# Nanobody replacements against a DUF4258 domain-containing protein

Target, a DUF4258 domain-containing protein from Actinomycetota (possibly one domain of it): MSTGPVIADSARRHAIDDRDIIHAFNHPMWFEELGDGLVMIIGPSRSAQMVEVGVVDSEAGPVIVHAMPARRKFLR

Starting nanobody (VHH, 124 residues): EVQLVESGGGVVQPGRSLRLSCAASGFPDYDYYDHWVRQAPGKGLEWIGNIEQDGDTTYNPSLKSLVTISRDDSTNTLYLQMNSLRAEDTAIYYCARLPFVRRLGATIPLSHYWGKGTLVTVSS

Computed backbone of the complex, before any changes:
């Protein structure tokens, strides 16, 4: 049974609450493939702030390795 | 081809209501996250809310009392109902769609699409 993505310590460097990271991950609006298995997902926090969430795939499922307020360079 | 086309914008007086439409065409039979966003002059993008394939909606808490998102699956059209419009609601309104598949319990986005936007001007 899946319990959702793993949040790595690197994803907490910009002090986004884990619940806001998960909210953005679960409401994806946009994404970019950045190479080497890294995907940047753009979605809203619980307060509707746009968050970029960097995700790598692993054998045990997705691992979130990056999260911060979304930068304009990731919006199309 | 795959398209999202917004319509229904225009000039409206404060206090009035407006319904925007987003017609989707050419999309394969996937699941989608469908979103409305807006951008006021000189401001960044503001997320309004989304609707999922099962009809479940999630809203920007600052706008929740003023907006309703719905979808008519028979016409493949997404709607944004806005009530009690204010001058600060002046913006270009965009619909966005993200098709995805589920694999091993994970949501895997396949692509993303944006409409060209429809302008709403709230002015007395």
């Amino acid at each position: 049974m899946s319990t959702g993505p793993v949040i790595a310590d690197s994803a907490r460097r910009h002090a986004i609450d884990d619940r806001d990271i998960i909210h953005a991950f679960n409401h994806p609006m946009w994404f970019e493939e950045l190479g080497d298995g890294l995907v940047m997902i753009i979605g809203p926090s619980r307060s509707a702030q746009m968050v970029e969430v960097g995700v790598v795939d692993s054998e045990a499922g997705p691992v979130i390795v990056h999260a911060m307020p979304a930068r304009r360079k990731f919006l199309r | 081809e795959v398209q999202l086309v917004e319509s229904g914008g225009g000039v409206v007086q404060p206090g009035r209501s407006l319904r925007l439409s987003c017609a989707a065409s050419g999309f394969p039979d996937y699941d989608y996250y469908d979103h409305w966003v807006r951008q006021a002059p000189g401001k960044g993008l503001e997320w309004i809310g989304n609707i999922e394939q099962d009809g479940d909606t999630t809203y920007n808490p600052s706008l929740k009392s003023l907006v309703t998102i719905s979808r008519d699956d028979s016409t493949n059209t997404l709607y944004l109902q806005m009530n009690s419009l204010r001058a600060e609601d002046t913006a270009i309104y965009y619909c966005a769609r993200l098709p995805f598949v589920r694999r091993l319990g994970a949501t895997i986005p396949l692509s993303h699409y944006w409409g060209k936007g429809t302008l709403v001007t709230v002015s007395s």

The site centres on target P28 and the strand that follows it, M29, W30 and F31. The nanobody covers this stretch with Y33 and H35 from CDR1, L98, P109 and H112 from CDR3, and framework residues V37 and W114. More of its framework rests against target P44, S47 and A48.

Numbering is sequential along each chain and follows no antibody scheme, and residues belong to the nanobody unless marked as the target's. All structures and binding outcomes here are computed predictions, with nothing measured. Each variant is built on and compared with the reference, meaning the best design so far.

## The surface around target P28 to F31

L98N comes out far behind the starting design in the prediction. Leucine lies against target P28, M29 and W30, whereas the asparagine variant cannot be placed reliably on the target. A polar amide is probably a poor match for this greasy patch.

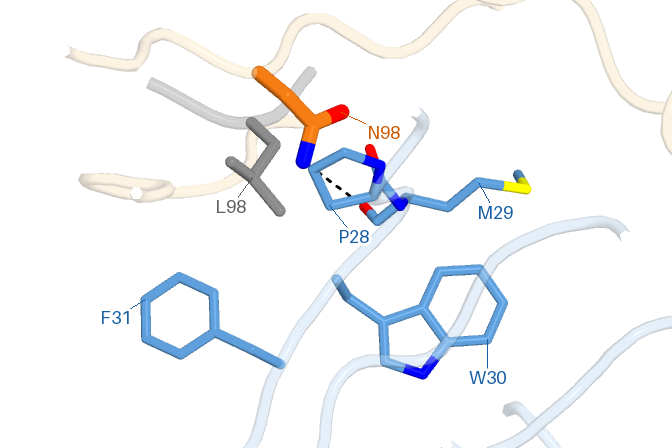
L98N beside target P28, M29, W30 and F31, with the old side chain gray, the new one orange and the target blue. Dashes in these pictures mark polar contacts in a single prediction; only those that persist from model to model count as bonds in the text.

E52D with H112F falls behind in the prediction. Phenylalanine still touches target W30 and F31, but cannot make histidine's hydrogen bond to the target F31 backbone. That loss is a plausible cause, although position 52 also gives up a faint contact with target H27.

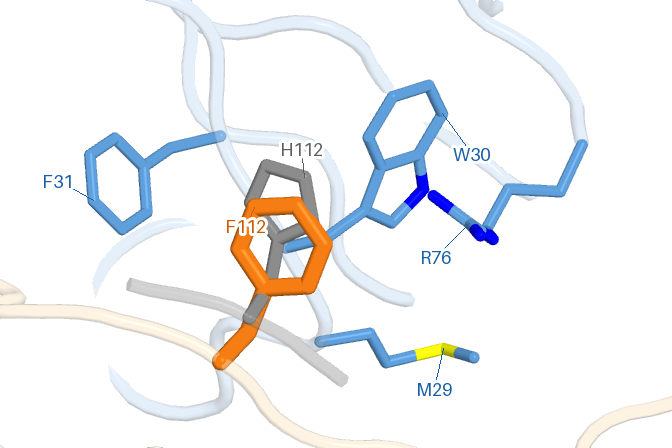
H112F with target M29, W30, F31 and R76.

The prediction puts Y33G, L98E and L110I together behind the reference. Glycine removes the contact with target P28, and glutamate touches target P28 and F31 but leaves M29 and W30. Position 110 only grazes the target either way. Lost packing and a charge on a nonpolar surface could both contribute.

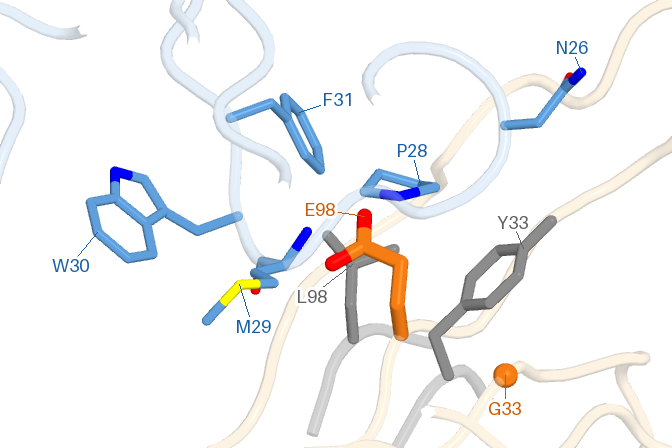
L98E and Y33G near target N26 and P28 to F31.

Y33V comes out about level in the prediction, so it is not kept. Valine sits on target P28 as tyrosine does, suggesting that this contact needs neither the ring nor its hydroxyl.

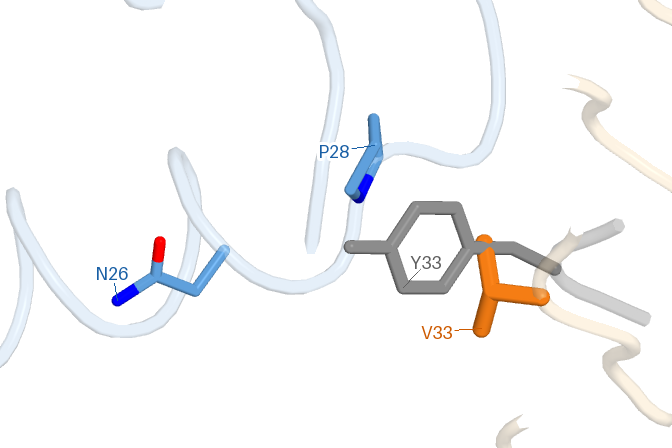
Y33V next to target N26 and P28.

L98H plus S111Y lands far behind in the prediction. In the reference, L98 covers target P28 to W30 and S111 just brushes target F31. The variant gives no dependable binding arrangement, so crowding or polarity from the new rings is only a guess.

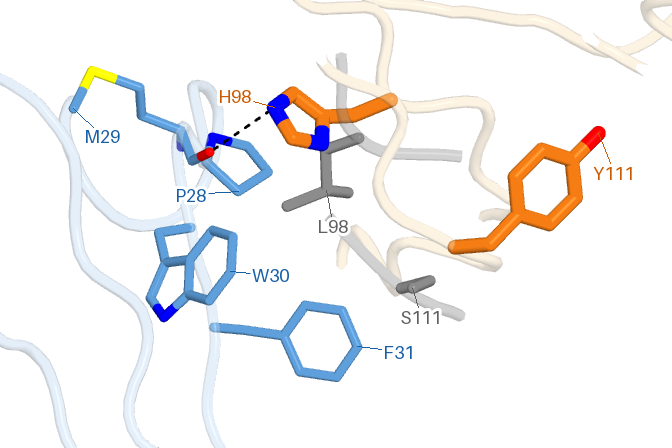
L98H and S111Y alongside target P28 to F31.

With A96L, L98R and H112V, the design comes out far behind in the prediction. No trustworthy complex emerges. The replacements add bulk near target M29, put a charge at the nonpolar position 98 and remove histidine's hydrogen-bonding group, and any of these might be responsible.

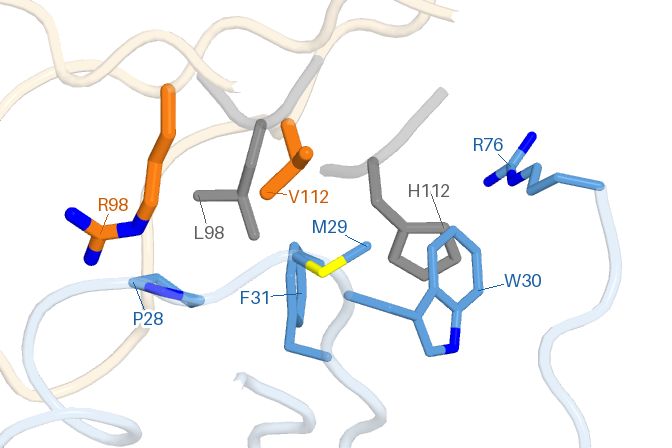
L98R and H112V with target P28 to F31 and R76.

Y33W and T58L together trail the reference in the prediction. Tryptophan keeps target P28 and adds packing and a backbone hydrogen bond at target N26. Leucine touches target H23 and H27 but forfeits threonine's hydrogen bond to the latter, while L98 slips off target W30. These losses may outweigh the new contacts.

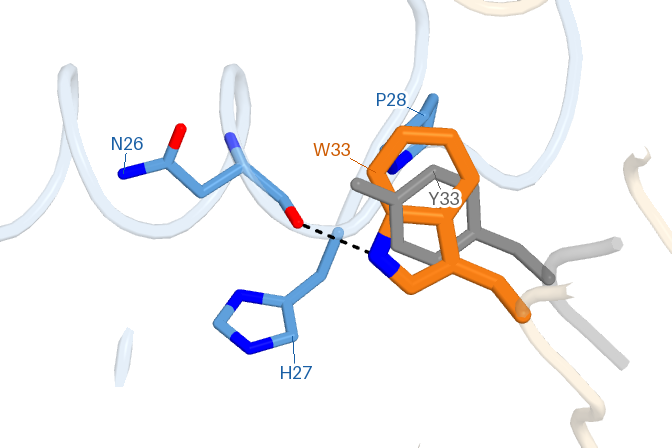
Y33W beside target N26, H27 and P28.

The variant carrying H35M, T58H and H112Y finishes far behind in the prediction. The original residues hydrogen-bond to the target's P28 backbone, H27 and F31 backbone, respectively. Disturbing all these anchors at once may be why the nanobody's placement becomes uncertain.

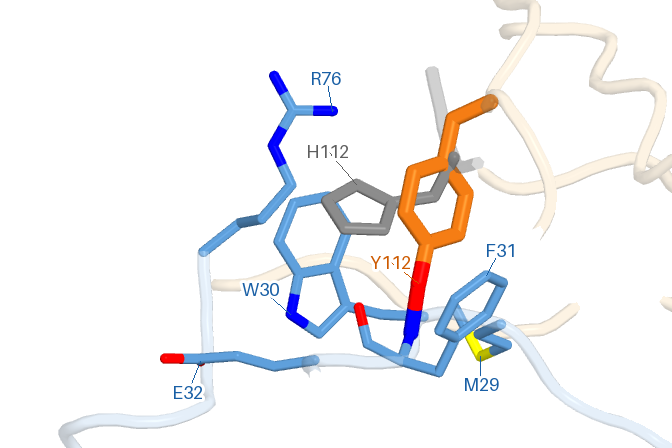
H112Y near target M29 to E32 and R76.

P109I with H112E comes out behind in the prediction. Isoleucine holds target F31 and adds target P28. Glutamate retains a hydrogen bond to the target F31 backbone and forms a salt bridge with target R76, but no longer packs against target F31. The ion pair may be poor compensation for that packing, or the missing proline may matter.

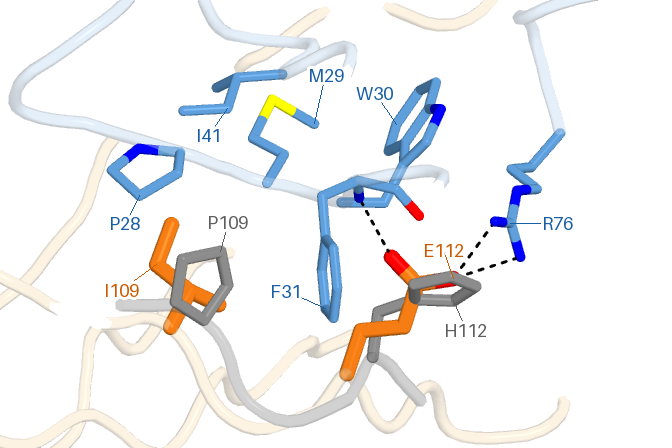
H112E and P109I among target P28 to F31, I41 and R76.

## The wider face, from target F31 to F25 and P62

Y33L with A106V comes out ahead in the prediction and becomes the reference. Alanine hardly reaches target P62, while valine nestles against target G4, F25 and P62. L33 touches target H27 as well as P28, and W114 gains a hydrogen bond to the target M29 backbone. Covering a second nonpolar patch is a likely benefit, though neither replacement is tested alone.

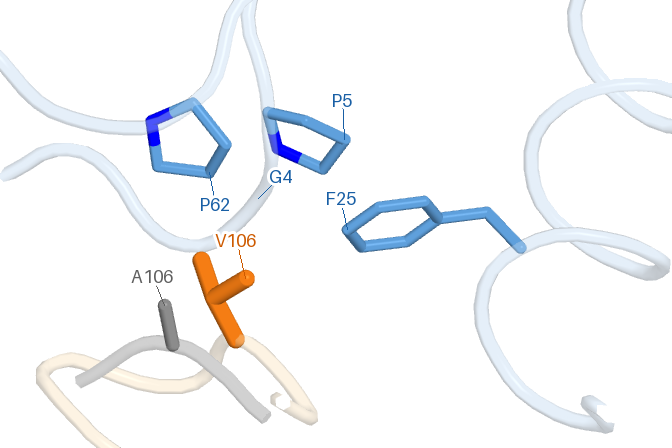
A106V with target G4, P5, F25 and P62.

H112P drops far behind this new reference in the prediction. Proline keeps target W30 but loses target F31, and W114 loses its hydrogen bond to target M29. Proline restricts the backbone and lacks an amide hydrogen, so it may distort this end of CDR3.

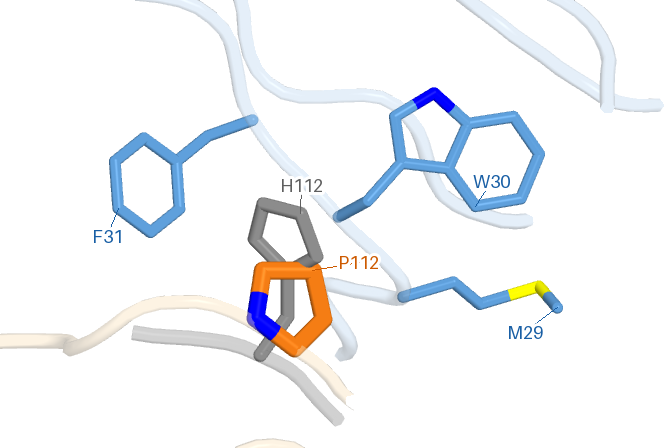
H112P beside target M29, W30 and F31.

The prediction places L33V plus L98F far behind. Phenylalanine spreads across target P28 to F31, but V33 lets go of target H27 and scarcely meets target P28. Since valine at 33 is tolerated in the starting design, an oversized ring at 98 is the likelier problem.

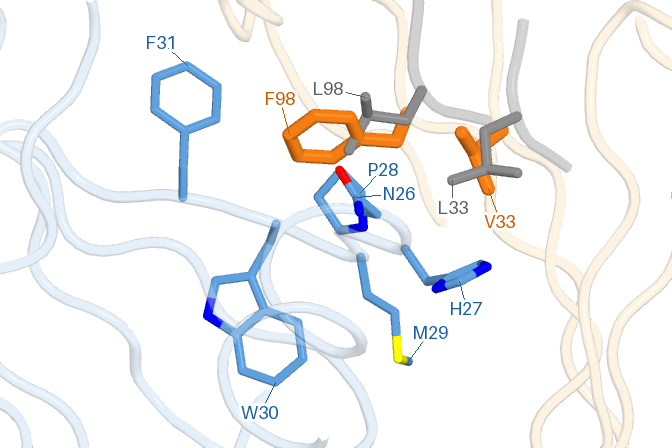
L98F and L33V along target N26 to F31.

L33M with P109T ends up behind in the prediction. Methionine preserves the contacts with target H27 and P28. Threonine, however, loses target F31, and V106 comes away from target G4 and F25, hinting that P109 helps hold the loop in shape.

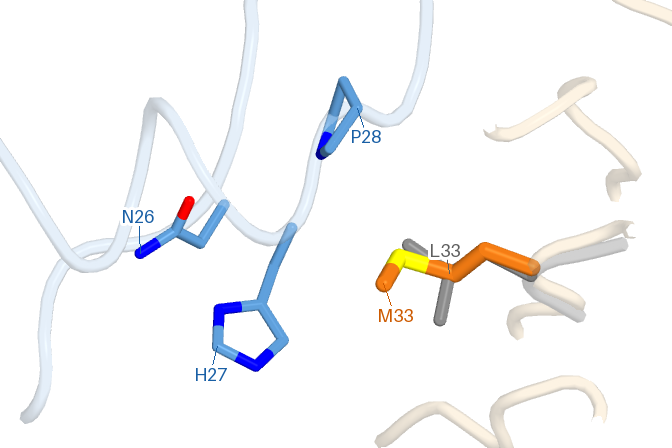
L33M next to target N26, H27 and P28.

T107F is roughly even with the reference in the prediction and is not carried forward. It exchanges glancing contacts with target F25 and N26 for packing against target P28, while V106 loses target G4. The gain and loss may cancel.

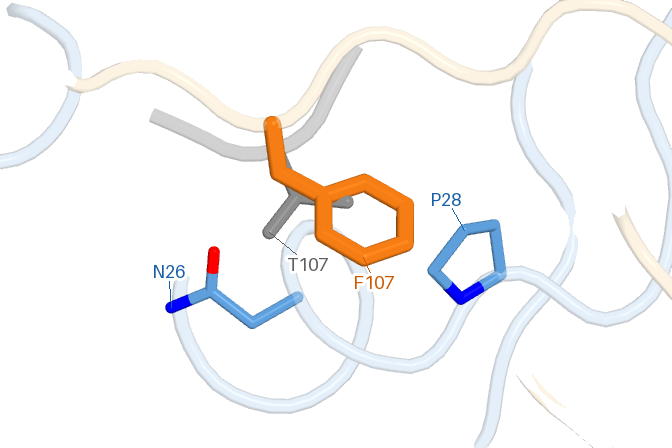
T107F near target N26 and P28.

Together, L98V, T107S and I108L move ahead in the prediction, and all three enter the reference. Valine maintains the contacts with target P28 and M29, and serine stays marginal. L108 settles on target F25 and P62, where isoleucine has no lasting contact. R103 also gains a salt bridge to target D57 and a hydrogen bond to the target S58 backbone. CDR3 seems better seated overall, but the credit cannot be divided.

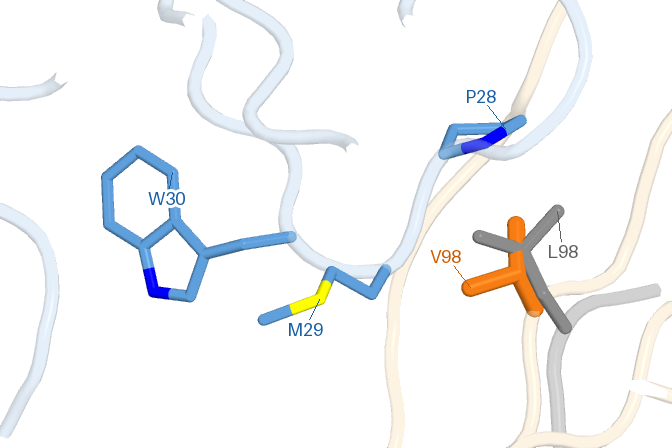
L98V beside target P28, M29 and W30.

T58W with P109W comes out behind that reference in the prediction. W58 adds target H23, and W109 picks up target N26 while losing target I41. R103 loses both new polar links, so the added bulk may displace CDR3.

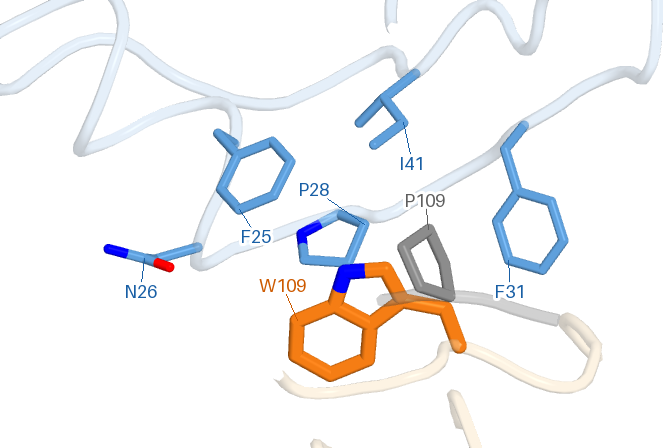
P109W among target F25, N26, P28, F31 and I41.

Pairing P109V with S111G leaves the design behind in the prediction. Valine keeps target P28 and F31 but misses target I41, and L108 leaves target F25. Position 111 only skims target F31 in both designs. Removing a proline while adding a glycine probably loosens the loop.

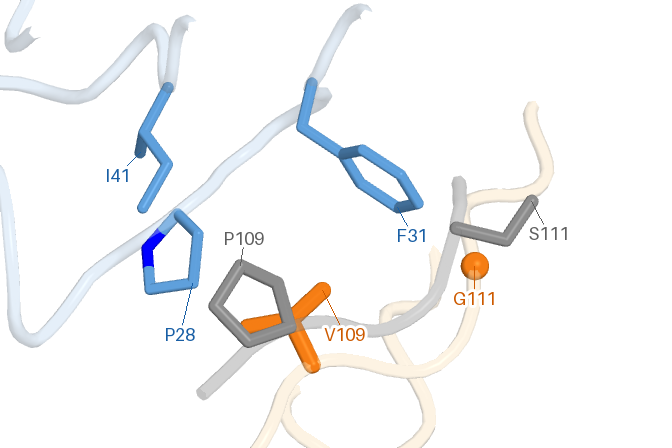
P109V and S111G with target P28, F31 and I41.

## CDR3 positions 99 to 105

P99E comes out ahead in the prediction and joins the reference. Neither residue has a stable contact with the target, so direct contacts do not explain the result. F100 now meets target P28 in place of L33 and P109, and L104 reaches target G61, which suggests a change in loop shape.

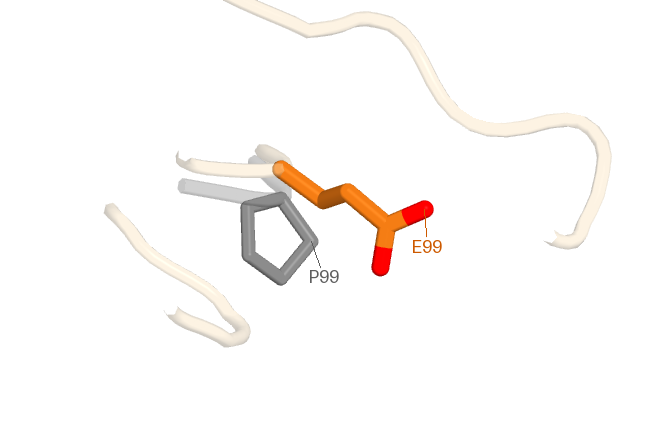
P99E, with no target residue close enough to draw.

R102T, L104H and G105T together come out about level in the prediction, leaving the reference unchanged. T105 forms hydrogen bonds with target T3, which glycine only brushes. Meanwhile, H104 keeps target G61 but loses target A60, and position 102 loses its slight touch on target S2. Bonds to a probably flexible chain end may be worth little.

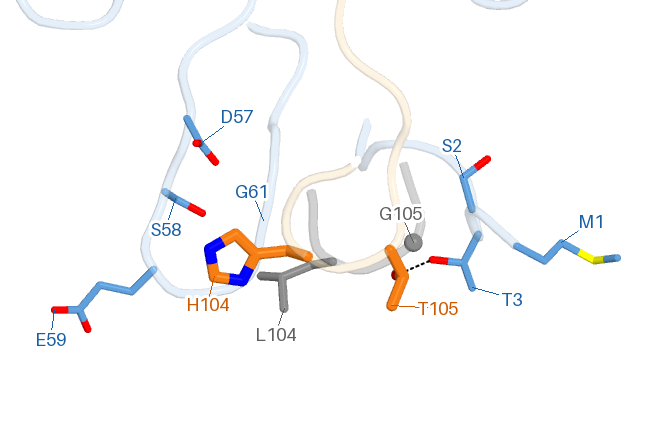
L104H and G105T near target M1 to T3, D57 to E59 and G61.

## The interface as a whole

The best design carries Y33L, L98V, P99E, A106V, T107S and I108L, and it comes out far ahead of the start in the prediction.

Final sequence: EVQLVESGGGVVQPGRSLRLSCAASGFPDYDYLDHWVRQAPGKGLEWIGNIEQDGDTTYNPSLKSLVTISRDDSTNTLYLQMNSLRAEDTAIYYCARVEFVRRLGVSLPLSHYWGKGTLVTVSS

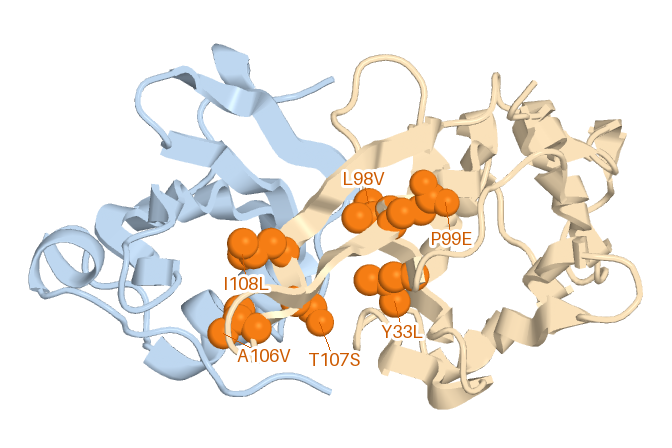
The final complex, with the target pale blue, the nanobody pale orange and side chains that differ from the start as orange spheres.

The predictions favor close nonpolar cover of target P28 to F31, supported by V37, L45 and W47, with H35, H112 and W114 hydrogen-bonding to the target backbone. Position 98 does best with a modest aliphatic side chain, leucine or valine. Position 33 is more permissive, accepting tyrosine, valine or leucine in suitable backgrounds.

They also favor a CDR3 that reaches beyond this core, with aliphatic residues at 106 and 108 on target F25 and P62, and R103 paired with target D57. Proline is preferred at 109, against target F31 and I41, while glutamate does better than proline at 99, apparently indirectly.

The changes to avoid are polar, charged or aromatic residues at 98 and replacements of H112 or P109. Every such variant falls behind in the prediction, although only L98N and H112P are tested alone. Tryptophan at 33, 58 or 109 also appears only in variants that fall behind, despite the new contacts it makes.